# Antibody Fv substitutions against a Phaeodactylibacter helix-turn-helix regulator

The target was a helix-turn-helix transcriptional regulator from Phaeodactylibacter sp., or possibly one domain of it.

Target sequence: MPKTGRLLLKPLAQAKGLKAKDIARHCDVSLTTVKMWYVHTRRPSIGHLIQLSELLDCTIDELFEDSTDKDE

Starting Fv: VH: EVKLQESGPSLVKPSQTLSLTCSVTGDSKRLFRLSWIRQFPGNRLEYMGFVNFDGDTEYNPSLKSRISITRDTSKNQYYLDLNSVTTEDTAVYYCANGRLRYWGQGTTVTVSS VL: DIELTQSPATLSVTPGNSVSISCRASQSLSGYIGINQLFWYQQKSHESPRLLIKYASILESGIPSRFSGSGSGTDFTLSINSVETEDLAVYFCQQHLGRPLTFGGGTKLEIK

The predicted pose of the binder on its target:
Amino acid sequence: MPKTGRLLLKPLAQAKGLKAKDIARHCDVSLTTVKMWYVHTRRPSIGHLIQLSELLDCTIDELFEDSTDKDE
Amino acid sequence: EVKLQESGPSLVKPSQTLSLTCSVTGDSKRLFRLSWIRQFPGNRLEYMGFVNFDGDTEYNPSLKSRISITRDTSKNQYYLDLNSVTTEDTAVYYCANGRLRYWGQGTTVTVSS
Amino acid sequence: DIELTQSPATLSVTPGNSVSISCRASQSLSGYIGINQLFWYQQKSHESPRLLIKYASILESGIPSRFSGSGSGTDFTLSINSVETEDLAVYFCQQHLGRPLTFGGGTKLEIK
């Protein structure tokens, strides 16, 4: 069953001191594209998710909020 | 590119604490998680745990009571302490990044009287 | 713990022939958007592991194209097309879905 959590790109990048322009440079996309990822109006492609995982030193799965985290 | 190198004693007596250092050079700004992995005689690999860039740690439950992973960000050094070792802790010890893409060369630790 | 079972444990091959190595997981490794959290490593004698394949099927940069990965869910395969003598190594699968991270027991590839 696929997980359905939100992309945590912005908080992860902020915690690691990475600015939107650093992400845009790494992924070879516009700053506007990165901002669309931040606010969830566009989801990164699989290729971009791989690039983001490399930049953030985590797996693709770790880029997403676990939708089951609210099970308390 | 991140470069990792393990160092420490190669021989530790039973019941003592095994203490290792992982030194990080190169593009250390891309290291956001430091992992320790060990490899037993016979090739079996065991993930031991990590320390994050913010200092949070997570340990393999099999080692939780004996393991401590710490860091000194001013020296770009990370440390593994494993308490109360036995001969079963004889292994090659590696440090690696969070994605396990960059590994040190490994350091062999023998636990023997 | 997610258990990874590799087979065979040892494999002998003549250079130029192809081989496949199996990794079976005790539970599905499919993560978000169907991406499998399964990775393959090569370890030559006296060296640290080297990442070959990411997310079951994606070749790591700098790895020869004769290496490929396939499979999903619980069943995964590493394939080496036209094996070369330099491919003598132990091969490991590794999962990054569950904690703790776990490795398969390894497959030793011997060259005849």
């Amino acid at each position: 069953m696929p997980k359905t959590g939100r992309l945590l790109l912005k908080p992860l990048a902020q915690a690691k001191g990475l600015k939107a322009k650093d992400i845009a440079r790494h992924c070879d996309v516009s700053l506007t594209t990165v901002k669309m990822w931040y606010v969830h109006t566009r989801r990164p492609s699989i290729g971009h998710l791989i690039q983001l995982s490399e930049l953030l030193d985590c797996t693709i799965d770790e880029l997403f909020e676990d939708s089951t985290d609210k099970d308390e | 590119e991140v470069k990792l190198q393990e160092s420490g004693p190669s021989l530790v007596k039973p019941s003592q604490t095994l203490s290792l250092t992982c030194s990080v050079t190169g593009d250390s700004k891309r290291l956001f998680r430091l992992s320790w992995i060990r490899q037993f005689p016979g090739n079996r690999l065991e993930y031991m745990g990590f320390v994050n860039f913010d200092g949070d740690t997570e340990y393999n439950p099999s080692l939780k009571s004996r393991i401590s992973i710490t860091r000194d960000t001013s020296k770009n050094q990370y440390y593994l302490d494993l308490n109360s070792v036995t001969t079963e802790d004889t292994a090659v010890y590696y440090c690696a990044n969070g994605r396990l893409r960059y590994w040190g060369q490994g350091t062999t630790v023998t636990v023997s009287s | 713990d997610i258990e990874l079972t590799q087979s065979p444990a040892t494999l002998s091959v003549t250079p130029g022939n192809s081989v496949s190595i199996s990794c079976r997981a005790s539970q599905s490794l499919s993560g978000y958007i169907g991406i499998n959290q399964l990775f393959w490593y090569q370890q030559k004698s006296h060296e640290s592991p080297r990442l070959l394949i990411k997310y079951a099927s994606i070749l790591e940069s700098g790895i020869p194209s004769r290496f490929s990965g396939s499979g999903s869910g619980t069943d995964f395969t590493l394939s080496i097309n036209s094996v070369e003598t330099e491919d003598l190594a132990v091969y490991f699968c590794q999962q990054h879905l569950g904690r703790p991270l776990t490795f398969g027991g390894g497959t030793k590839l011997e060259i005849k």

The site combined helical residues (A15, K16, I46, I50, I60), several acidic side chains (E54, D57, D61, E62) and loops near both ends of the target. All structures and binding outcomes here were computed, not measured.

Numbering is sequential along each chain rather than by an antibody scheme. Binder residues are marked heavy or light, and unmarked residues are the target's. Each mutant was built on and compared with the current lead, initially the starting Fv.

1. In heavy F53W/light F39I, the old heavy side chain, in CDR-H2, had packed against A15 and K16, while the light one, in CDR-L1, had grazed T59. Predicted binding got worse. The tryptophan kept its packing and hydrogen-bonded to the A15 backbone, but the isoleucine made no lasting contact, and light Y32 left K3. Either substitution could have been responsible.

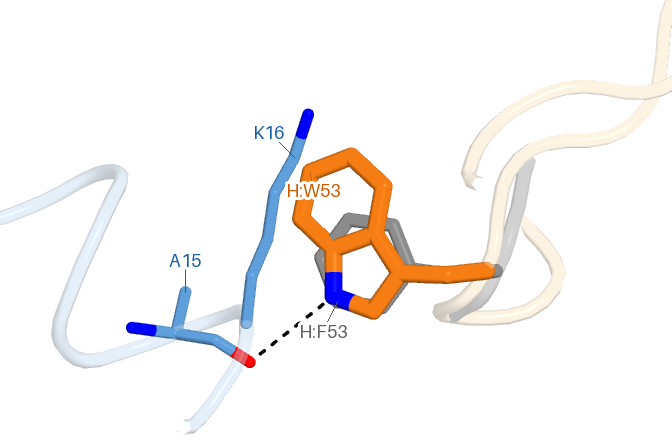
Heavy F53W beside target A15 and K16, with the old side chain gray, the new one orange and target residues blue. In every panel, a dashed line is a polar contact in that particular model; the text counts only contacts that most of the models share.

2. Light G31A/F39L changed two CDR-L1 residues that had brushed D61 and T59, respectively. The mutant was predicted to bind more loosely than the lead. The alanine still brushed D61, but the leucine lost T59. Light Y32 and light Y55 lost hydrogen bonds to the E65 and I60 backbones, suggesting a shift in how the light chain sat.

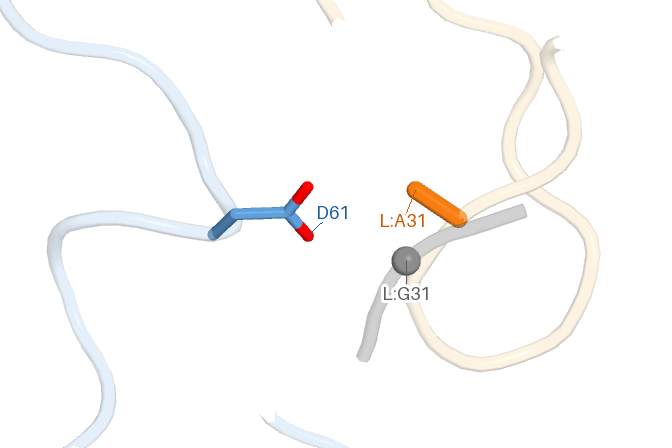
Light G31A beside target D61.

3. Light I58G/L97M replaced a CDR-L2 isoleucine resting on I50 and a CDR-L3 leucine skimming K3 and D61. For this binder, the pair hindered modelled binding. The glycine lost I50, and the methionine only skimmed D61. Uncovering hydrophobic I50 was a plausible cost, though neither substitution was tested alone.

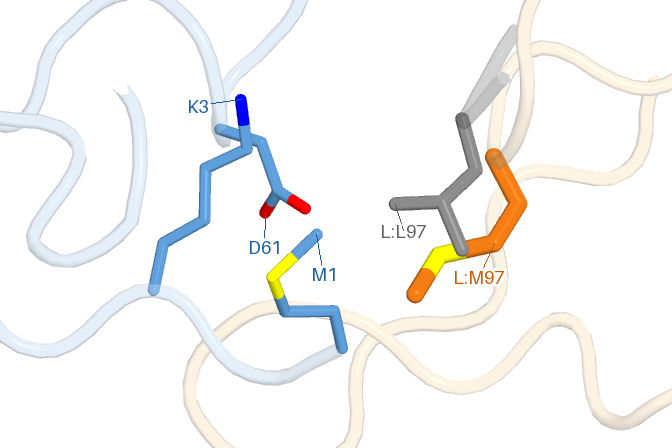
Light L97M with target M1, K3 and D61.

4. Light I33V/Y55M altered a CDR-L1 residue loosely near R43, I46 and L49, and a CDR-L2 tyrosine that had packed on I50 and I60 and hydrogen-bonded to S53 and the I60 backbone. The takeaway was that predicted binding deteriorated. The valine settled against L49, but the methionine kept only the I60 packing. Losing the ring and hydroxyl may have outweighed new contacts from heavy R99 to S53 and C58.

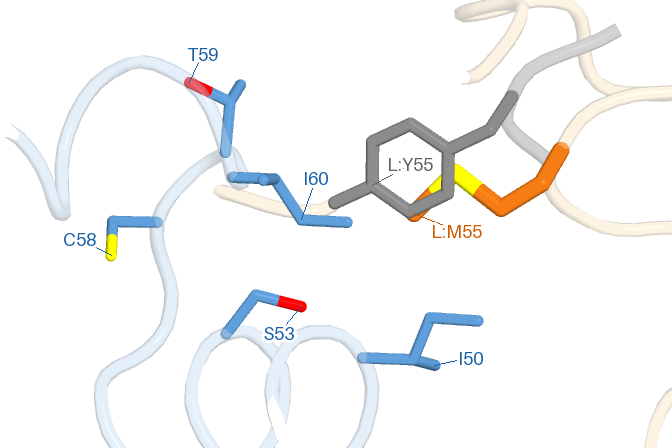
Light Y55M with target I50, S53 and I60.

5. Heavy R101I replaced a CDR-H3 arginine that had no persistent target contact. Computed binding got worse. The isoleucine made none either, while heavy R99 gained a salt bridge to D57 and light Y32 lost its bond to E65. These contacts did not clearly explain the result, although removing a positive charge near an acidic site may have mattered.

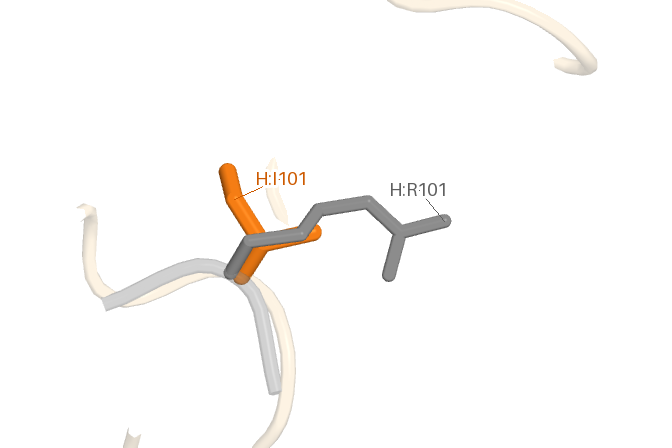
Heavy R101I, with no target residue close enough to be drawn.

6. Heavy F32W/light I35L changed a CDR-H1 ring lying against K16, L56 and D57, and a CDR-L1 residue covering I46 and I60. The model pointed to looser binding than the lead's. The tryptophan exchanged L56 for L12, the leucine hardly reached its partners, and light Y55 and light I58 both came off I50. Poorer coverage of this hydrophobic patch was a likely cause.

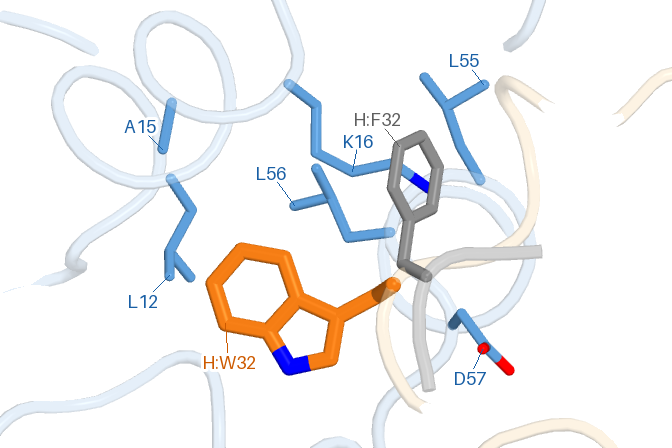
Heavy F32W with target L12, K16, L56 and D57.

7. Light Y55W was a single substitution of the tyrosine contacting I50, S53 and I60. It was predicted to hinder binding severely. The tryptophan still packed on both isoleucines but made neither hydrogen bond, and light Y32 and light Q37 lost contacts with D61. The position probably needed tyrosine's size and hydroxyl as well as an aromatic surface.

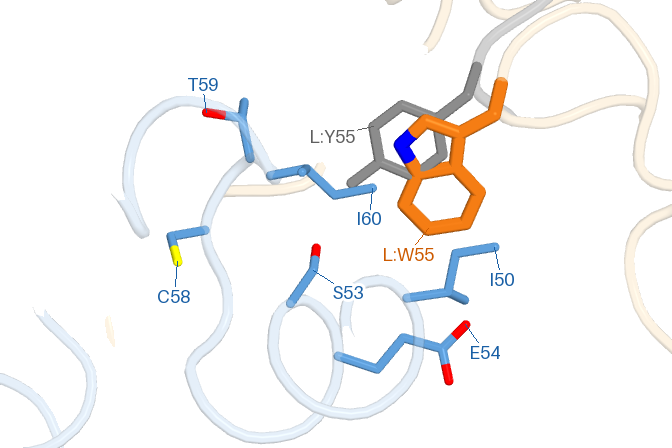
Light Y55W with target I50, S53 and I60.

8. Heavy F32R replaced the ring against K16, L56 and D57, at a position whose backbone also hydrogen-bonded to D57. Modelled binding deteriorated. The arginine kept all these contacts but brought its positive charge close to K16, and repulsion probably accounted for the loss.

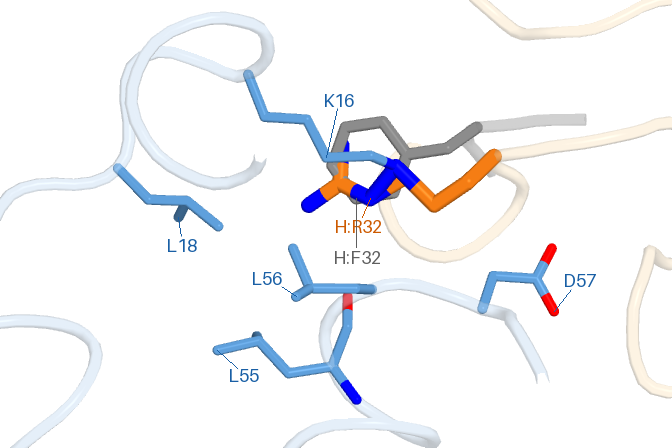
Heavy F32R with target K16, L56 and D57.

9. Heavy F53N/light Y55A changed the ring on A15 and K16 together with the tyrosine on I50, S53 and I60. Predicted binding got far worse. The model could not place this mutant reliably, so its contacts were unknown. Removing aromatic packing from two separate parts of the site may have left too little to anchor it.

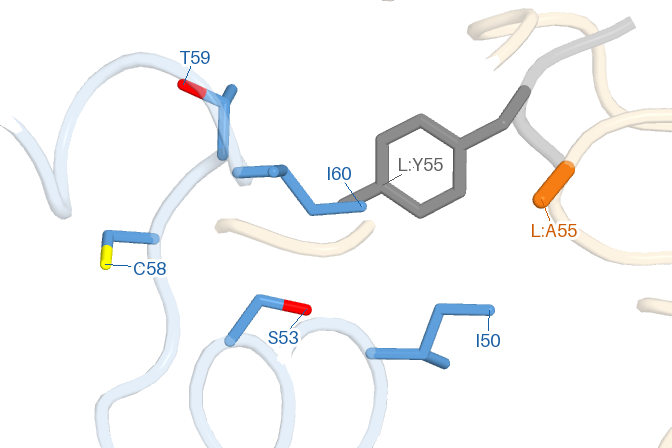
Light Y55A with target I50, S53 and I60.

10. Heavy F32L/light Q37Y replaced the ring on K16, L56 and D57 and a CDR-L1 glutamine lying against D61. The mutant was expected to bind far more loosely than the lead. No dependable binding orientation emerged. Reduced packing at L56 and crowding at D61 were both possible, but could not be separated.

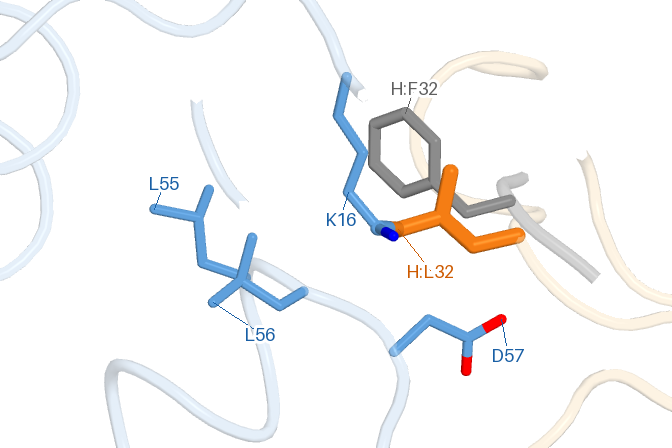
Heavy F32L with target K16, L56 and D57.

11. Heavy R99Y/light Y32F changed a CDR-H3 arginine lying along E54 and D57 and a CDR-L1 tyrosine that had packed on K3, T4, D61 and F64 and hydrogen-bonded to D61 and the E65 and S67 backbones. The pair helped predicted binding and became the current lead. Heavy Y99 extended its packing to C58, though without the arginine's backbone bond to D57. Light F32 kept the D61 bond, gave up those to E65 and S67, and reached G5, while light I33 met F64. Better packing may have outweighed the lost hydrogen bonds, but neither substitution could be credited alone.

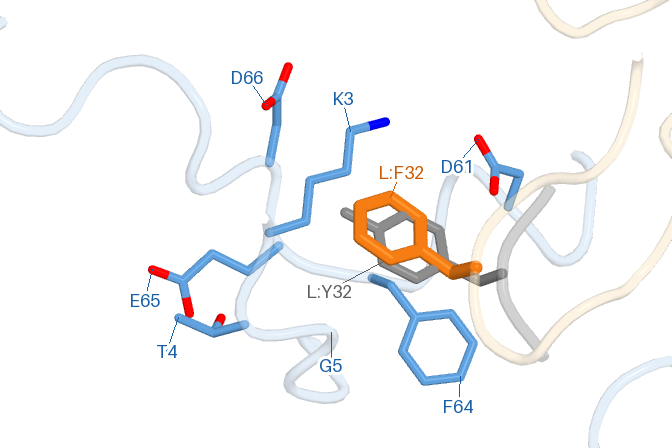
Light Y32F with target K3, T4, G5, D61 and F64.

12. Heavy L31V shortened a CDR-H1 residue in marginal contact with D57. Computed binding improved, and the substitution joined the lead. The valine's own contact remained marginal, while light G31 gained a backbone-to-backbone hydrogen bond with K3. The effect was presumably indirect, since nothing local explained it.

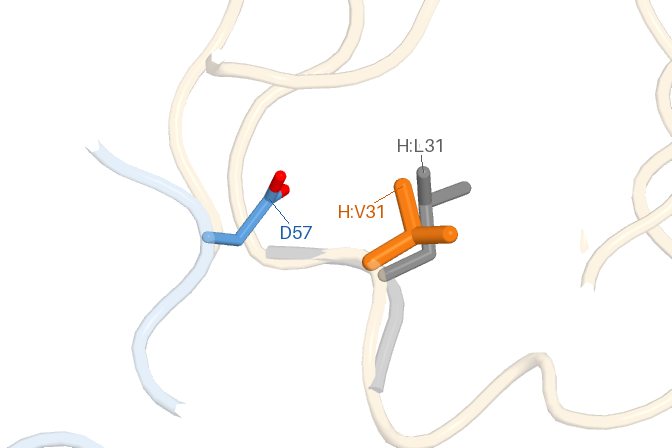
Heavy L31V beside target D57.

13. Light F32L replaced the ring now packed against K3, T4, G5, D61 and F64. Predicted binding stayed about where it was, and the lead was kept. The leucine retained D61 and F64 and reached D66, but left the N-terminal residues, and the bond from light G31 to K3 disappeared. Hydrophobic packing on F64 and the backbone bond to D61 apparently sufficed.

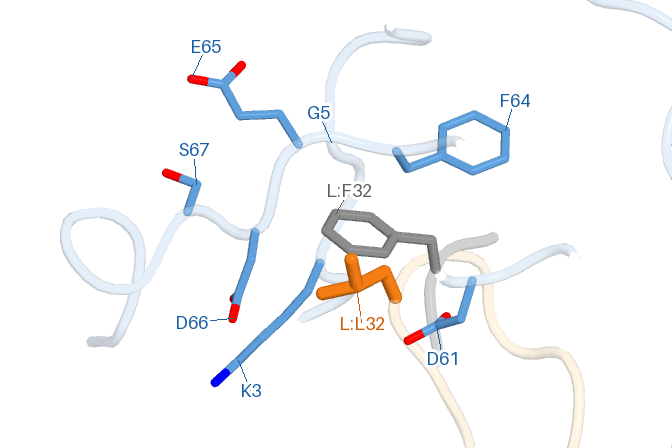
Light F32L with target K3, D61, F64 and D66.

14. Heavy Y99N replaced the ring spanning E54, D57 and C58. The prediction was looser binding than the lead's. The asparagine packed only on C58, and neither its backbone bond to D57 nor a new salt bridge from heavy R101 to E54 made up the difference. A small polar side chain probably covered too little surface.

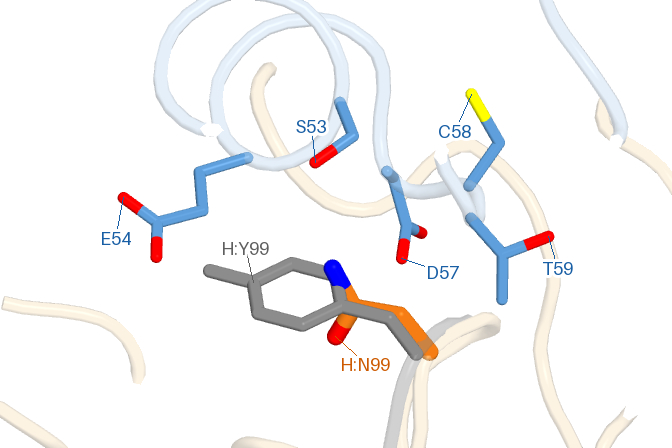
Heavy Y99N with target E54, D57 and C58.

15. Heavy E58I/light F39W changed a CDR-H2 glutamate with no regular target contact and the phenylalanine grazing T59. The pair greatly hindered modelled binding. The isoleucine stayed clear of the target and the tryptophan packed on T59, while heavy Y99 lost its packing on D57 and C58. The larger ring may have displaced CDR-H3, though the heavy substitution could also have contributed.

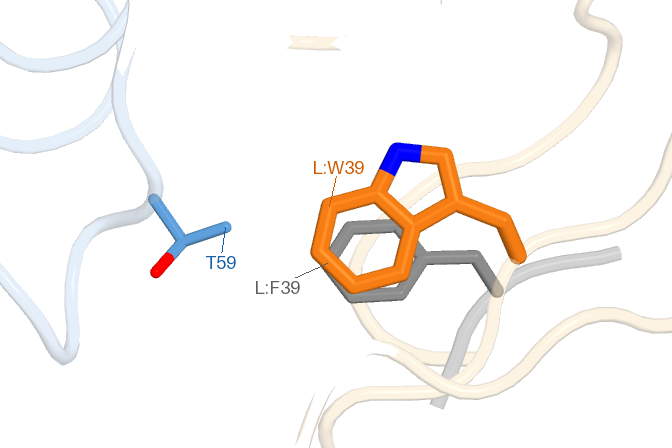
Light F39W beside target T59.

16. Heavy Y99H again replaced the tyrosine on E54, D57 and C58. Predicted binding deteriorated. The histidine kept those contacts and added hydrogen bonds involving S53, D57 and C58, but light F32 slipped off K3 and G5. As with asparagine, extra polar contacts seemed not to compensate for losing the larger, less polar ring.

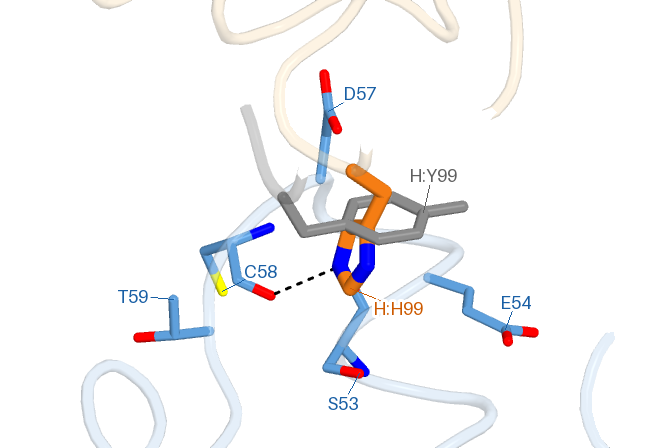
Heavy Y99H with target S53, E54, D57 and C58.

17. Light G34S added a side chain to a CDR-L1 glycine at the fringe of P2. Computed binding was essentially unchanged, and the lead stood. The serine also only grazed P2. The bond from light G31 to K3 vanished again, suggesting that it contributed little.

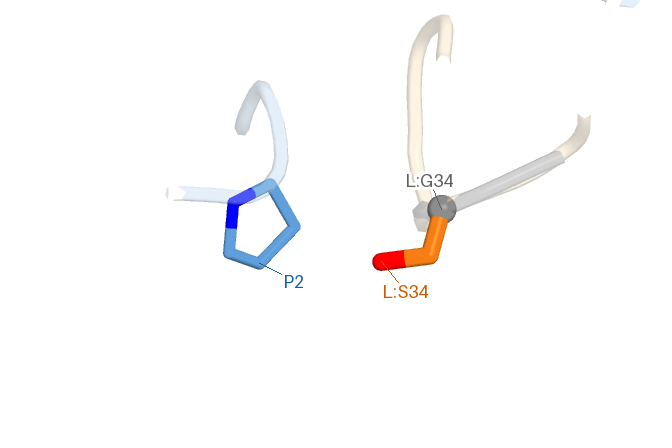
Light G34S beside target P2.

The best design was mutant 12, carrying heavy L31V/R99Y and light Y32F. Its interface was confidently modelled, and it was predicted to bind far better than the starting Fv.

Final Fv: VH: EVKLQESGPSLVKPSQTLSLTCSVTGDSKRVFRLSWIRQFPGNRLEYMGFVNFDGDTEYNPSLKSRISITRDTSKNQYYLDLNSVTTEDTAVYYCANGYLRYWGQGTTVTVSS VL: DIELTQSPATLSVTPGNSVSISCRASQSLSGFIGINQLFWYQQKSHESPRLLIKYASILESGIPSRFSGSGSGTDFTLSINSVETEDLAVYFCQQHLGRPLTFGGGTKLEIK

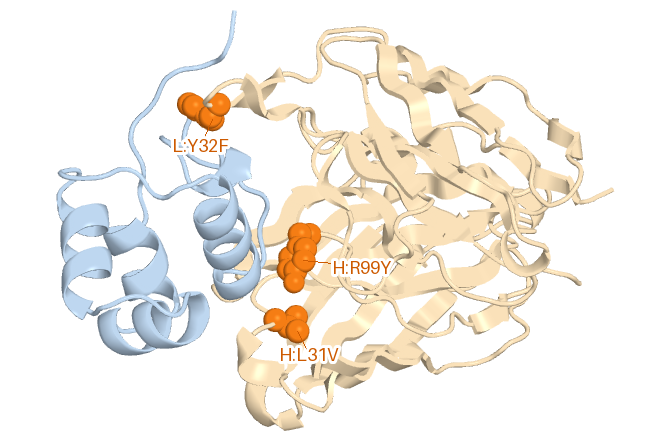
The final complex, with the target pale blue, the binder pale orange and side chains that differ from the start as orange spheres.

Around D57, the predictions favored a hydrogen-bond network from the backbones of heavy F32, R33 and G98 and from heavy N97, flanked by aromatic packing. Tyrosine at heavy 99 outperformed asparagine and histidine over E54, D57 and C58, and phenylalanine at heavy 32 outperformed arginine beside K16. Valine was preferred to leucine at heavy 31. The final model also kept heavy F53 on A15 and K16, and salt bridges from heavy R33 and light R99 to E62 and from light K54 to E54.

On the I46, I50 and I60 patch, the predictions favored tyrosine at light 55, bonded to the I60 backbone and supported by isoleucines at light 35 and 58. Light 32 accepted phenylalanine or leucine against F64, with its backbone bonded to D61.

The clearest things to avoid were tryptophan at light 55, positive charge beside K16, smaller polar residues at heavy 99, and isoleucine in place of heavy R101. Replacing light F39 also weakened predicted binding each time, though always alongside another substitution.